# A nanobody on the surface of a TnsA domain

Let's begin with the surface our nanobody covered in the models: a stretch of strands and loops, with exposed backbone, acidic side chains and hydrophobic patches. It belongs to a TnsA endonuclease N-terminal domain-containing protein from Microbacterium sp. SCN 69-37.

Our target: MARAVSIRAEVEWVIGGKHDRRDVLDAADVPFESVDVVRTPSSWKYKRNYEGYYWAATTGSHVWFESLYERAALMRLDRDRRVVGLAAQPMWIHWSGGLGKHAPDFFVRYRGGGAAIVDVKPVR

Our starting nanobody and first lead: QVQLQESGGGLVQAGGSLRLSCAASGSDVSIHNVTWYRQAPGKQREWVATMYARDYPTYASSVEGRFTLSRDNAKNTVYLQMNSLKPEDTAVYYCNLRAGYNSYWGQGTQVTVSS

The two are predicted to dock like this:
């Protein structure tokens, strides 16, 4: 979808300490489930903010969560046998024109190559 | 302490084959995703293939059909069988194991494909 005034998205990720950034349409071969985490877990603590690491059998590794809703989503994804890849906050998504950036809560890879970005919200 | 050792690189003529090995210690390849990347001189590091813990291999489009992943859990090793090699496959090949926030890399093994 290329238009003279269309909104374009770019993705930024880190592999081995090196940043890379491409148009989202050119990033199909990037294994976002295996790249470095782009956002460091916050050190600021509020006691009712239940952050931590969930050990995911899917990847044999811990996945960061920042709420009990996120932990519940991880448990659900981890039980889904179609899921082969699962990573917290693996990339920045940038919109054209400097409109901002977003790190998704999770990236999910399915058998057969499908993928999804998951943002977990406690309410609508 | 996790360590990865790549081996199996070398010089090969176009159309030939090589098998790369990524041997791990301090971590179990059977429960982690293990990824091969490659980097040619003057180019960015690019993804080649991933062996998922759930025993599912996937490949970059440029190598699909020519490269095959396998895993030997008893040797704690992931293999990349590279067939029908082309000069554009020339690169340093790196193995990566991802465990949470920790990313472990080997030192790389050189593959050179001559025409």

Every structure and outcome here was computed, so take them as plausible estimates rather than measurements. Numbering runs sequentially along each chain, without an antibody scheme, and mutated residues always belong to the binder.

## 1. N33I and Y101K

Asn33 in CDR1 only grazed the target, while Tyr101 in CDR3 lay against target Val37, Pro41, Tyr53 and Trp64. Computed binding went down. No reliable pose emerged, but lysine may have suited that hydrophobic patch less than a ring did.

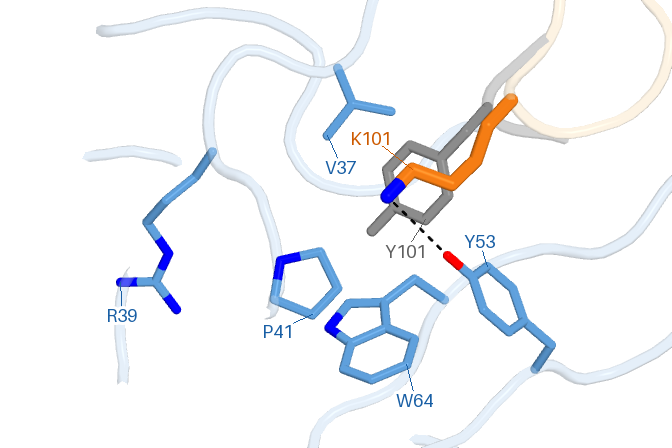
Y101K, with the old side chain gray, the new one orange, and target residues including Pro41, Tyr53 and Trp64 blue. Here and below, any dashes link polar atoms that lie close in one sampled model; the discussion ignores those that don't recur across predictions.

## 2. R54M and Y56I

In CDR2, Arg54 hydrogen-bonded to target Thr58 and the backbone of Asp78, Asp80 and Val83, also forming a salt bridge with Asp78. Tyr56 covered target Val84 and Arg111 and bonded to Gly112's backbone. The pair was predicted to destabilize the complex greatly. The pose was uncertain, though methionine's inability to replace arginine's hydrogen bonds probably mattered.

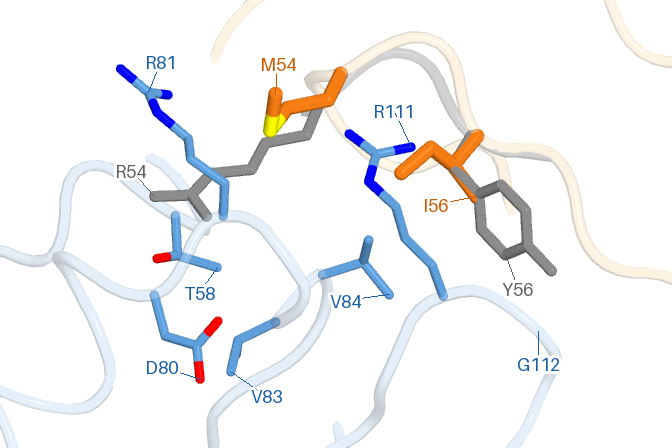
R54M and Y56I, laid onto the earlier pose, near target Thr58, Val84 and Arg111.

## 3. N33S and R54M

This mutant replaced the lightly touching Asn33 and the extensively bonded Arg54. Computed binding fell steeply, leaving no trustworthy pose. Keeping binder Tyr56 was thus not enough, which cast suspicion on losing the arginine.

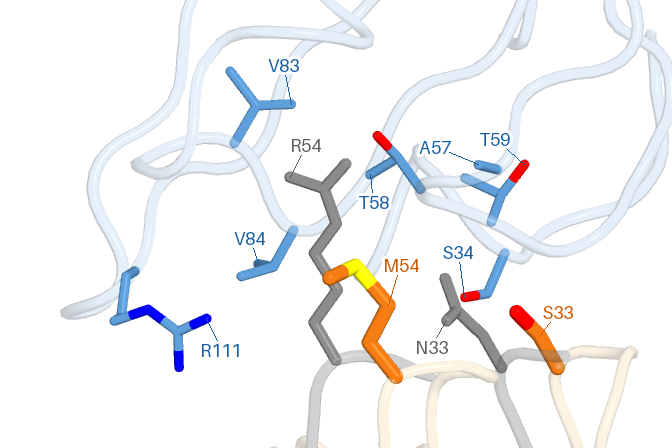
R54M and N33S near target Ser34, Thr58 and Val84.

## 4. Y56I and R98L

Tyr56 rested on target Val84 and Arg111; Arg98 in CDR3 touched target Asp36 and bonded to Val35's backbone. The prediction was a much less stable complex. Without a dependable pose, I can only suggest that isoleucine failed to replace tyrosine's broad face and hydroxyl.

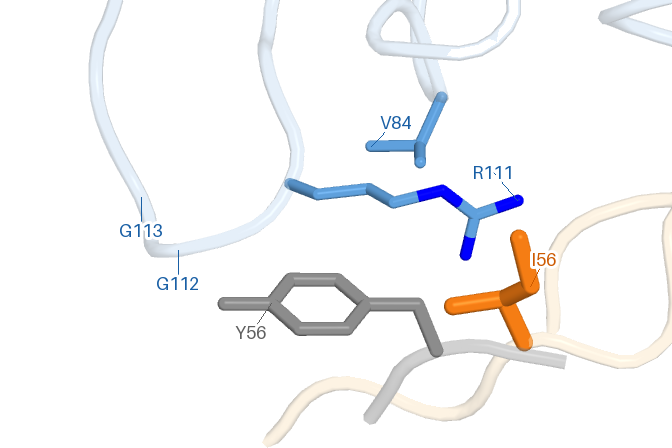
Y56I beside target Val84, Arg111 and Gly112.

## 5. I31V and R54G

Ile31 in CDR1 met target Gly60 backbone to backbone, and Arg54 reached the target loop around Asp80. Down went computed binding. The placement was unresolved, but glycine left no side chain to reach that loop, a likely cost.

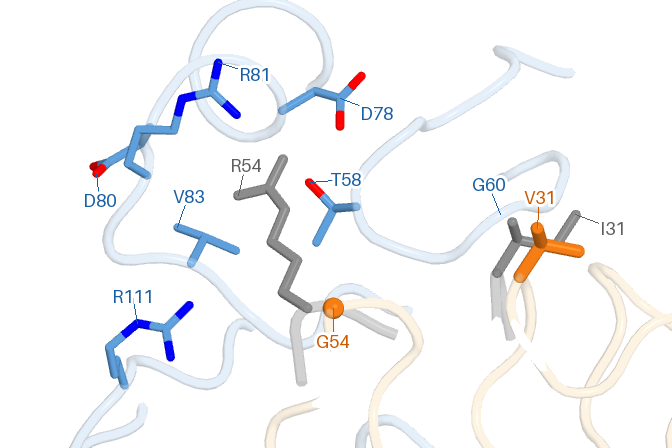
R54G and I31V with target Gly60, Asp78 and Asp80.

## 6. N33H and R98Y

Asn33 skimmed target Thr59 and its neighbors, while Arg98 engaged target Val35 and Asp36. Computed binding hardly moved, so the starting design remained the current lead. Histidine met target Thr59 and tyrosine met Ser34, perhaps offsetting the lost Arg98 contacts and binder Arg54's lost salt bridge.

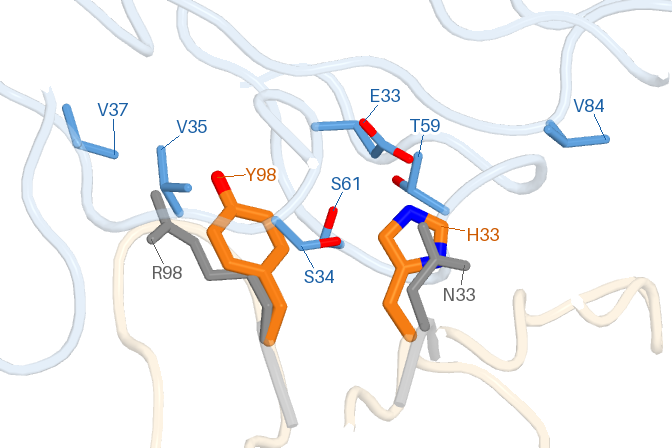
R98Y and N33H near target Ser34, Val35 and Thr59.

## 7. A53Q and G100N

Ala53 in CDR2 brushed target Thr58, and Gly100 in CDR3 brushed target Ser61 and His62. These mutations were predicted to destabilize the complex severely. No clear pose resulted; either site may have lacked room.

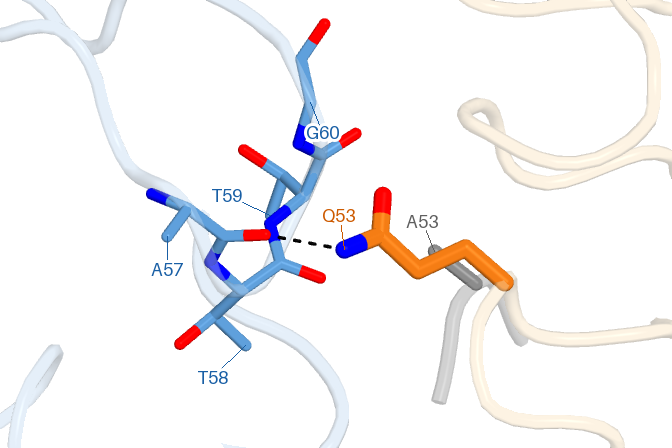
A53Q beside target Ala57, Thr58 and Thr59.

## 8. I31K and R98L

Ile31 held target Gly60 through its backbone, and Arg98 lay along target Val35 and Asp36. Computed binding went up sharply, making this mutant the current lead.

Lys31 kept the backbone bond, while Leu98 settled against target Ser61. Binder Asn33 gained a hydrogen bond to target Val84's backbone, and CDR2 added contacts with target Arg109 and Gly112, although the Asp78 salt bridge disappeared. The loops may have seated better, but neither mutation can claim sole credit.

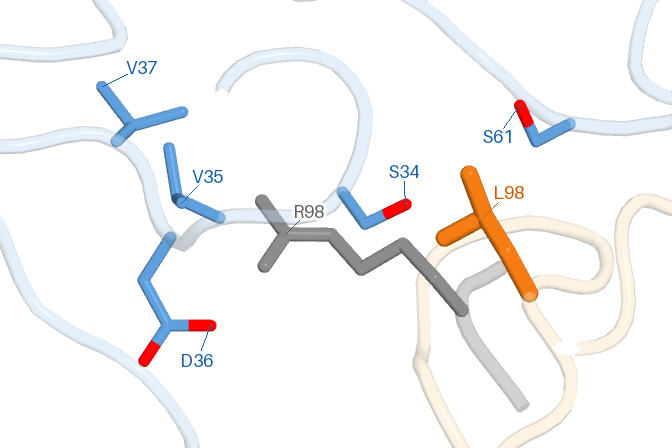
R98L among target Val35, Asp36 and Ser61.

## 9. N33I and Y101K

In the current lead, Asn33 bonded to target Val84's backbone, and Tyr101 touched target Tyr53 and His62. Computed binding dropped. Lys101 kept those neighbors, but Ile33 traded its hydrogen bond for contact with target Thr59. That trade, plus lost bonds to target Thr59 and Arg111 elsewhere, may explain the decline.

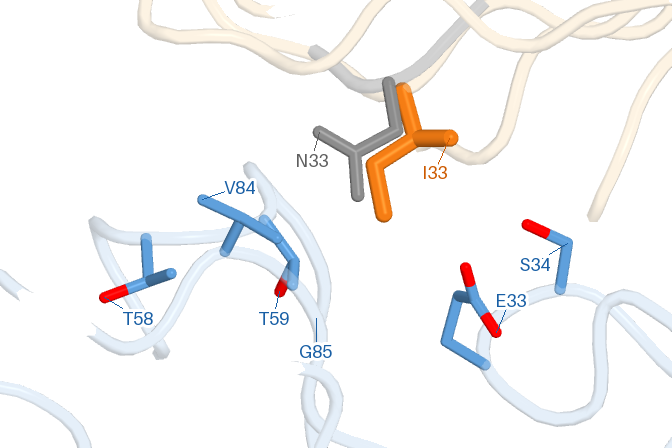
N33I near target Thr59 and Val84.

## 10. H32K and L98Y

His32 in CDR1 bonded to the target backbone at Thr59 and Gly60; Leu98 touched target Ser61. Predicted stability was essentially unchanged, and the current lead stayed. Lys32 retained target Gly60, and Tyr98 reached target Ser34 and Thr59, possibly compensating for binder Gly100's lost backbone bonds.

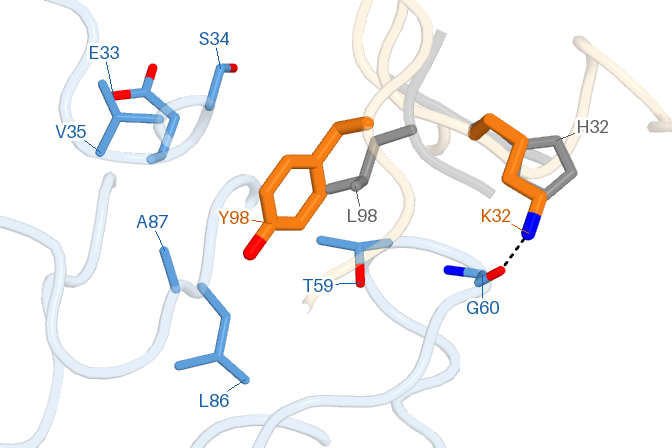
L98Y and H32K with target Ser34, Thr59 and Gly60.

## 11. Y52V and G100Q

Tyr52 in CDR2 hydrogen-bonded to target Glu33 and touched Val84 and Arg109. Gly100 paired with the target backbone at Gly60 and His62. Computed binding plunged, with no convincing pose. Valine lacks tyrosine's reach and hydroxyl, and glutamine may have strained CDR3.

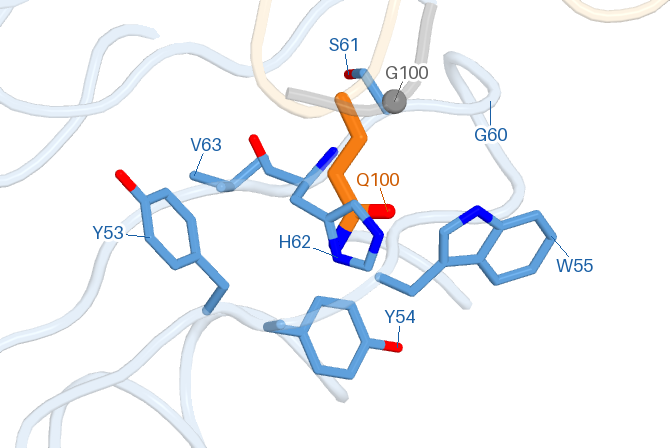
G100Q, laid onto the earlier pose, near target Gly60, Ser61 and His62.

## 12. L98P and Y101F

Leu98 sat against target Ser61, and Tyr101 against target Tyr53 and His62. Together, the mutations were predicted to stabilize the complex, and both joined I31K in the current lead.

Pro98 contacted target Ser34, Phe101 nestled among target Val37, Pro41, Tyr53 and Trp64, and binder Asn33 gained a backbone bond with target Thr59. Proline may have shaped the loop while the less polar ring suited the patch, though their contributions weren't separated.

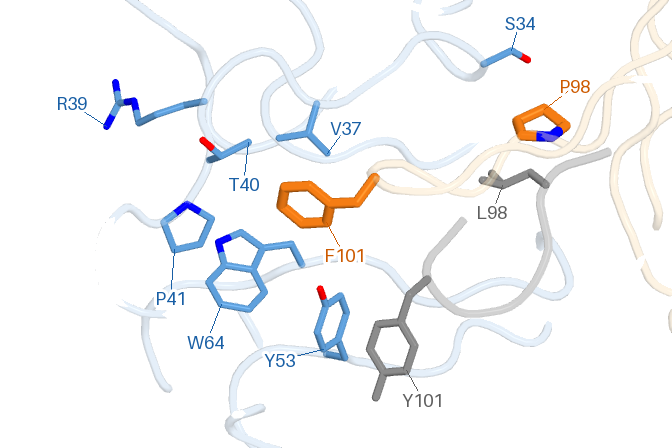
Y101F and L98P, with the old binder laid onto the new pose, near target Ser34, Pro41 and Trp64.

## 13. Y52F and D55M

Tyr52 hydrogen-bonded to target Glu33, while Asp55 in CDR2 scarcely reached target Arg111. This mutant lowered computed binding. Phe52 still touched target Glu33 but lost the bond, and Met55 found no lasting partner. The missing hydroxyl was a plausible cause.

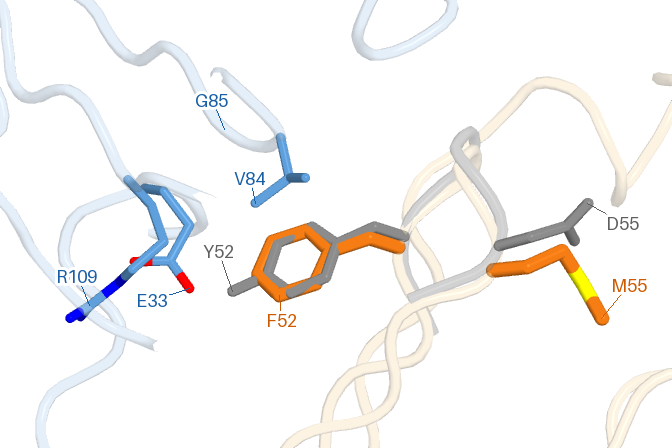
Y52F and D55M with target Glu33, Val84 and Arg109.

## 14. N33W and F101W

Asn33 bonded to the target backbone at Thr59 and Val84, and Phe101 occupied the hydrophobic patch. Strong destabilization was predicted. The model found no firm pose; perhaps one or both tryptophans were too bulky.

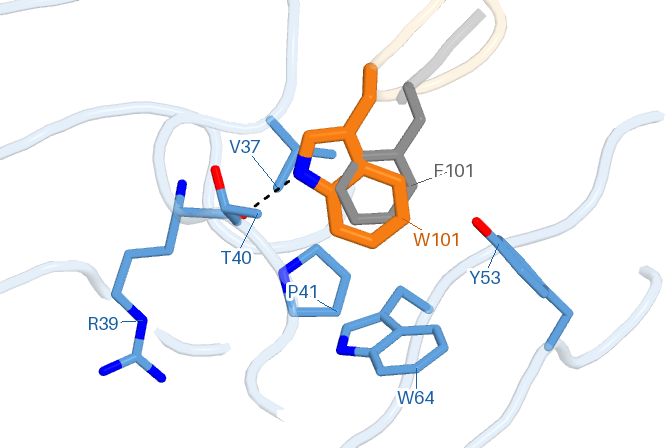
F101W among target Val37, Pro41, Tyr53 and Trp64.

## 15. H32Y and T35A

His32 bonded to target Gly60's backbone, and Thr35, also in CDR1, grazed target Ser34. Computed binding went far down. Tyr32 touched target Gly60 without that bond, Ala35 made no consistent contact, and binder Asn33 lost its bond to target Thr59. CDR1's hydrogen bonding had probably been disrupted.

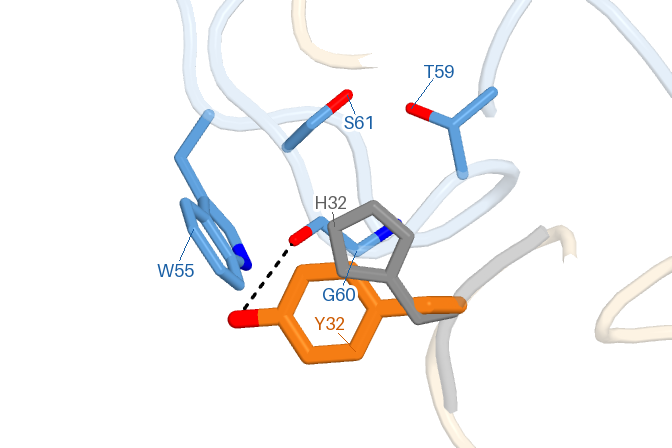
H32Y beside target Thr59 and Gly60.

## 16. H32T and R54M

His32 held target Gly60, while Arg54 bonded to target Thr58, Asp78, Asp80, Val83 and Arg111. The complex was predicted to lose stability. Thr32 bonded to target Thr59's backbone instead, and Met54 merely leaned on target Val84, likely a poor exchange for arginine's network.

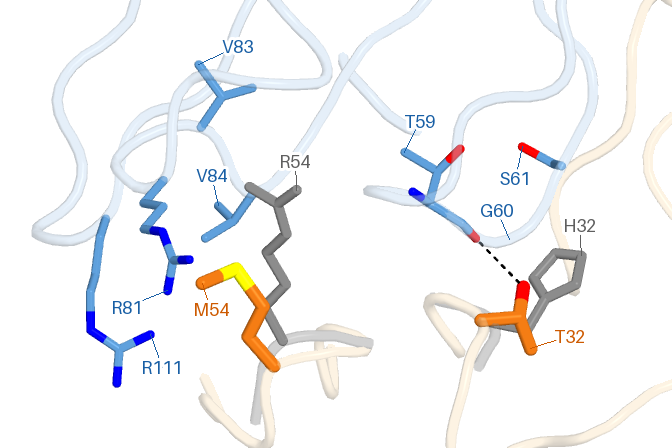
R54M and H32T near target Thr59, Gly60 and Val84.

## 17. N33R and A53K

Asn33 linked target Thr59 and Val84, and Ala53 lightly touched target Thr58. A large fall in computed binding followed. No credible pose showed why, but long, positive side chains could have crowded and repelled each other.

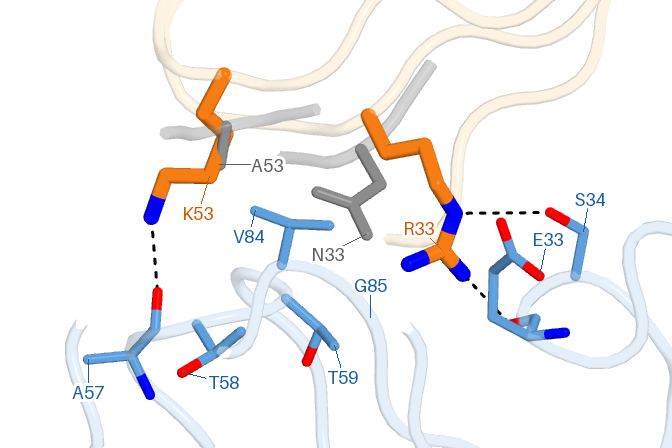
N33R and A53K near target Thr58, Thr59 and Val84.

## 18. G100Y and F101Y

Gly100 now paired with target Val37's backbone, beside binder Phe101 on the hydrophobic patch. Computed binding declined, and the current lead stood. Tyr100 lost that bond and covered target Val37, Tyr53 and Trp64, while Tyr101 hydrogen-bonded to target Tyr53. The added ring apparently displaced its neighbor.

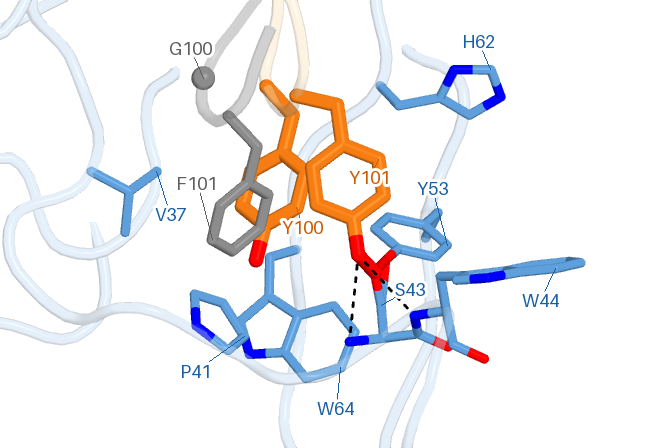
F101Y and G100Y among target Val37, Tyr53 and Trp64.

## What this target wants

The best design overall was mutant 12, carrying I31K, R98P and Y101F, with computed binding far above the start.

Its sequence: QVQLQESGGGLVQAGGSLRLSCAASGSDVSKHNVTWYRQAPGKQREWVATMYARDYPTYASSVEGRFTLSRDNAKNTVYLQMNSLKPEDTAVYYCNLPAGFNSYWGQGTQVTVSS

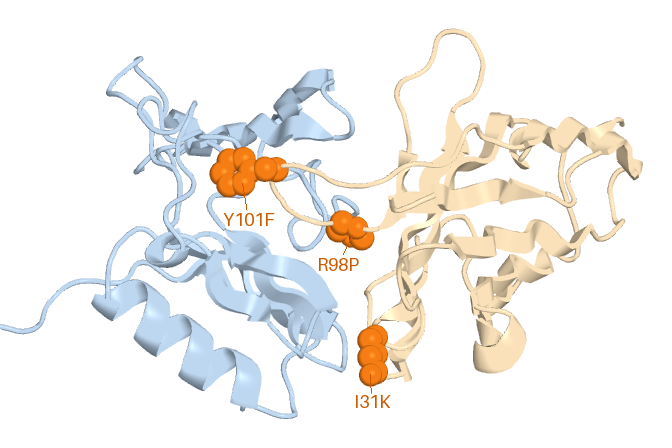
The final complex, with target pale blue, binder pale orange, and side chains changed from the start as orange spheres.

So what did the predictions favor? In CDR3, they favored phenylalanine at 101 against target Val37, Pro41, Tyr53 and Trp64, together with proline at 98 and glycine at 100. In CDR2, they favored Arg54 bonding to the target backbone, Tyr52 offering its hydroxyl to target Glu33, and Tyr56 covering target Val84 and Arg111.

CDR1 fared best with Lys31's backbone against target Gly60, a hydrogen-bond donor such as histidine or lysine at 32, and compact Asn33. The binder's framework aromatics Tyr37, Trp47 and Trp105 covered the surface around target Ile15 and Pro31, but were never varied.

Because mutations came in pairs, each preference remains an inference. Still, the predictions argued against removing CDR2's hydrogen bonds, putting lysine or tryptophan at binder position 101, enlarging 53 or 100, and loading 33 with very large side chains.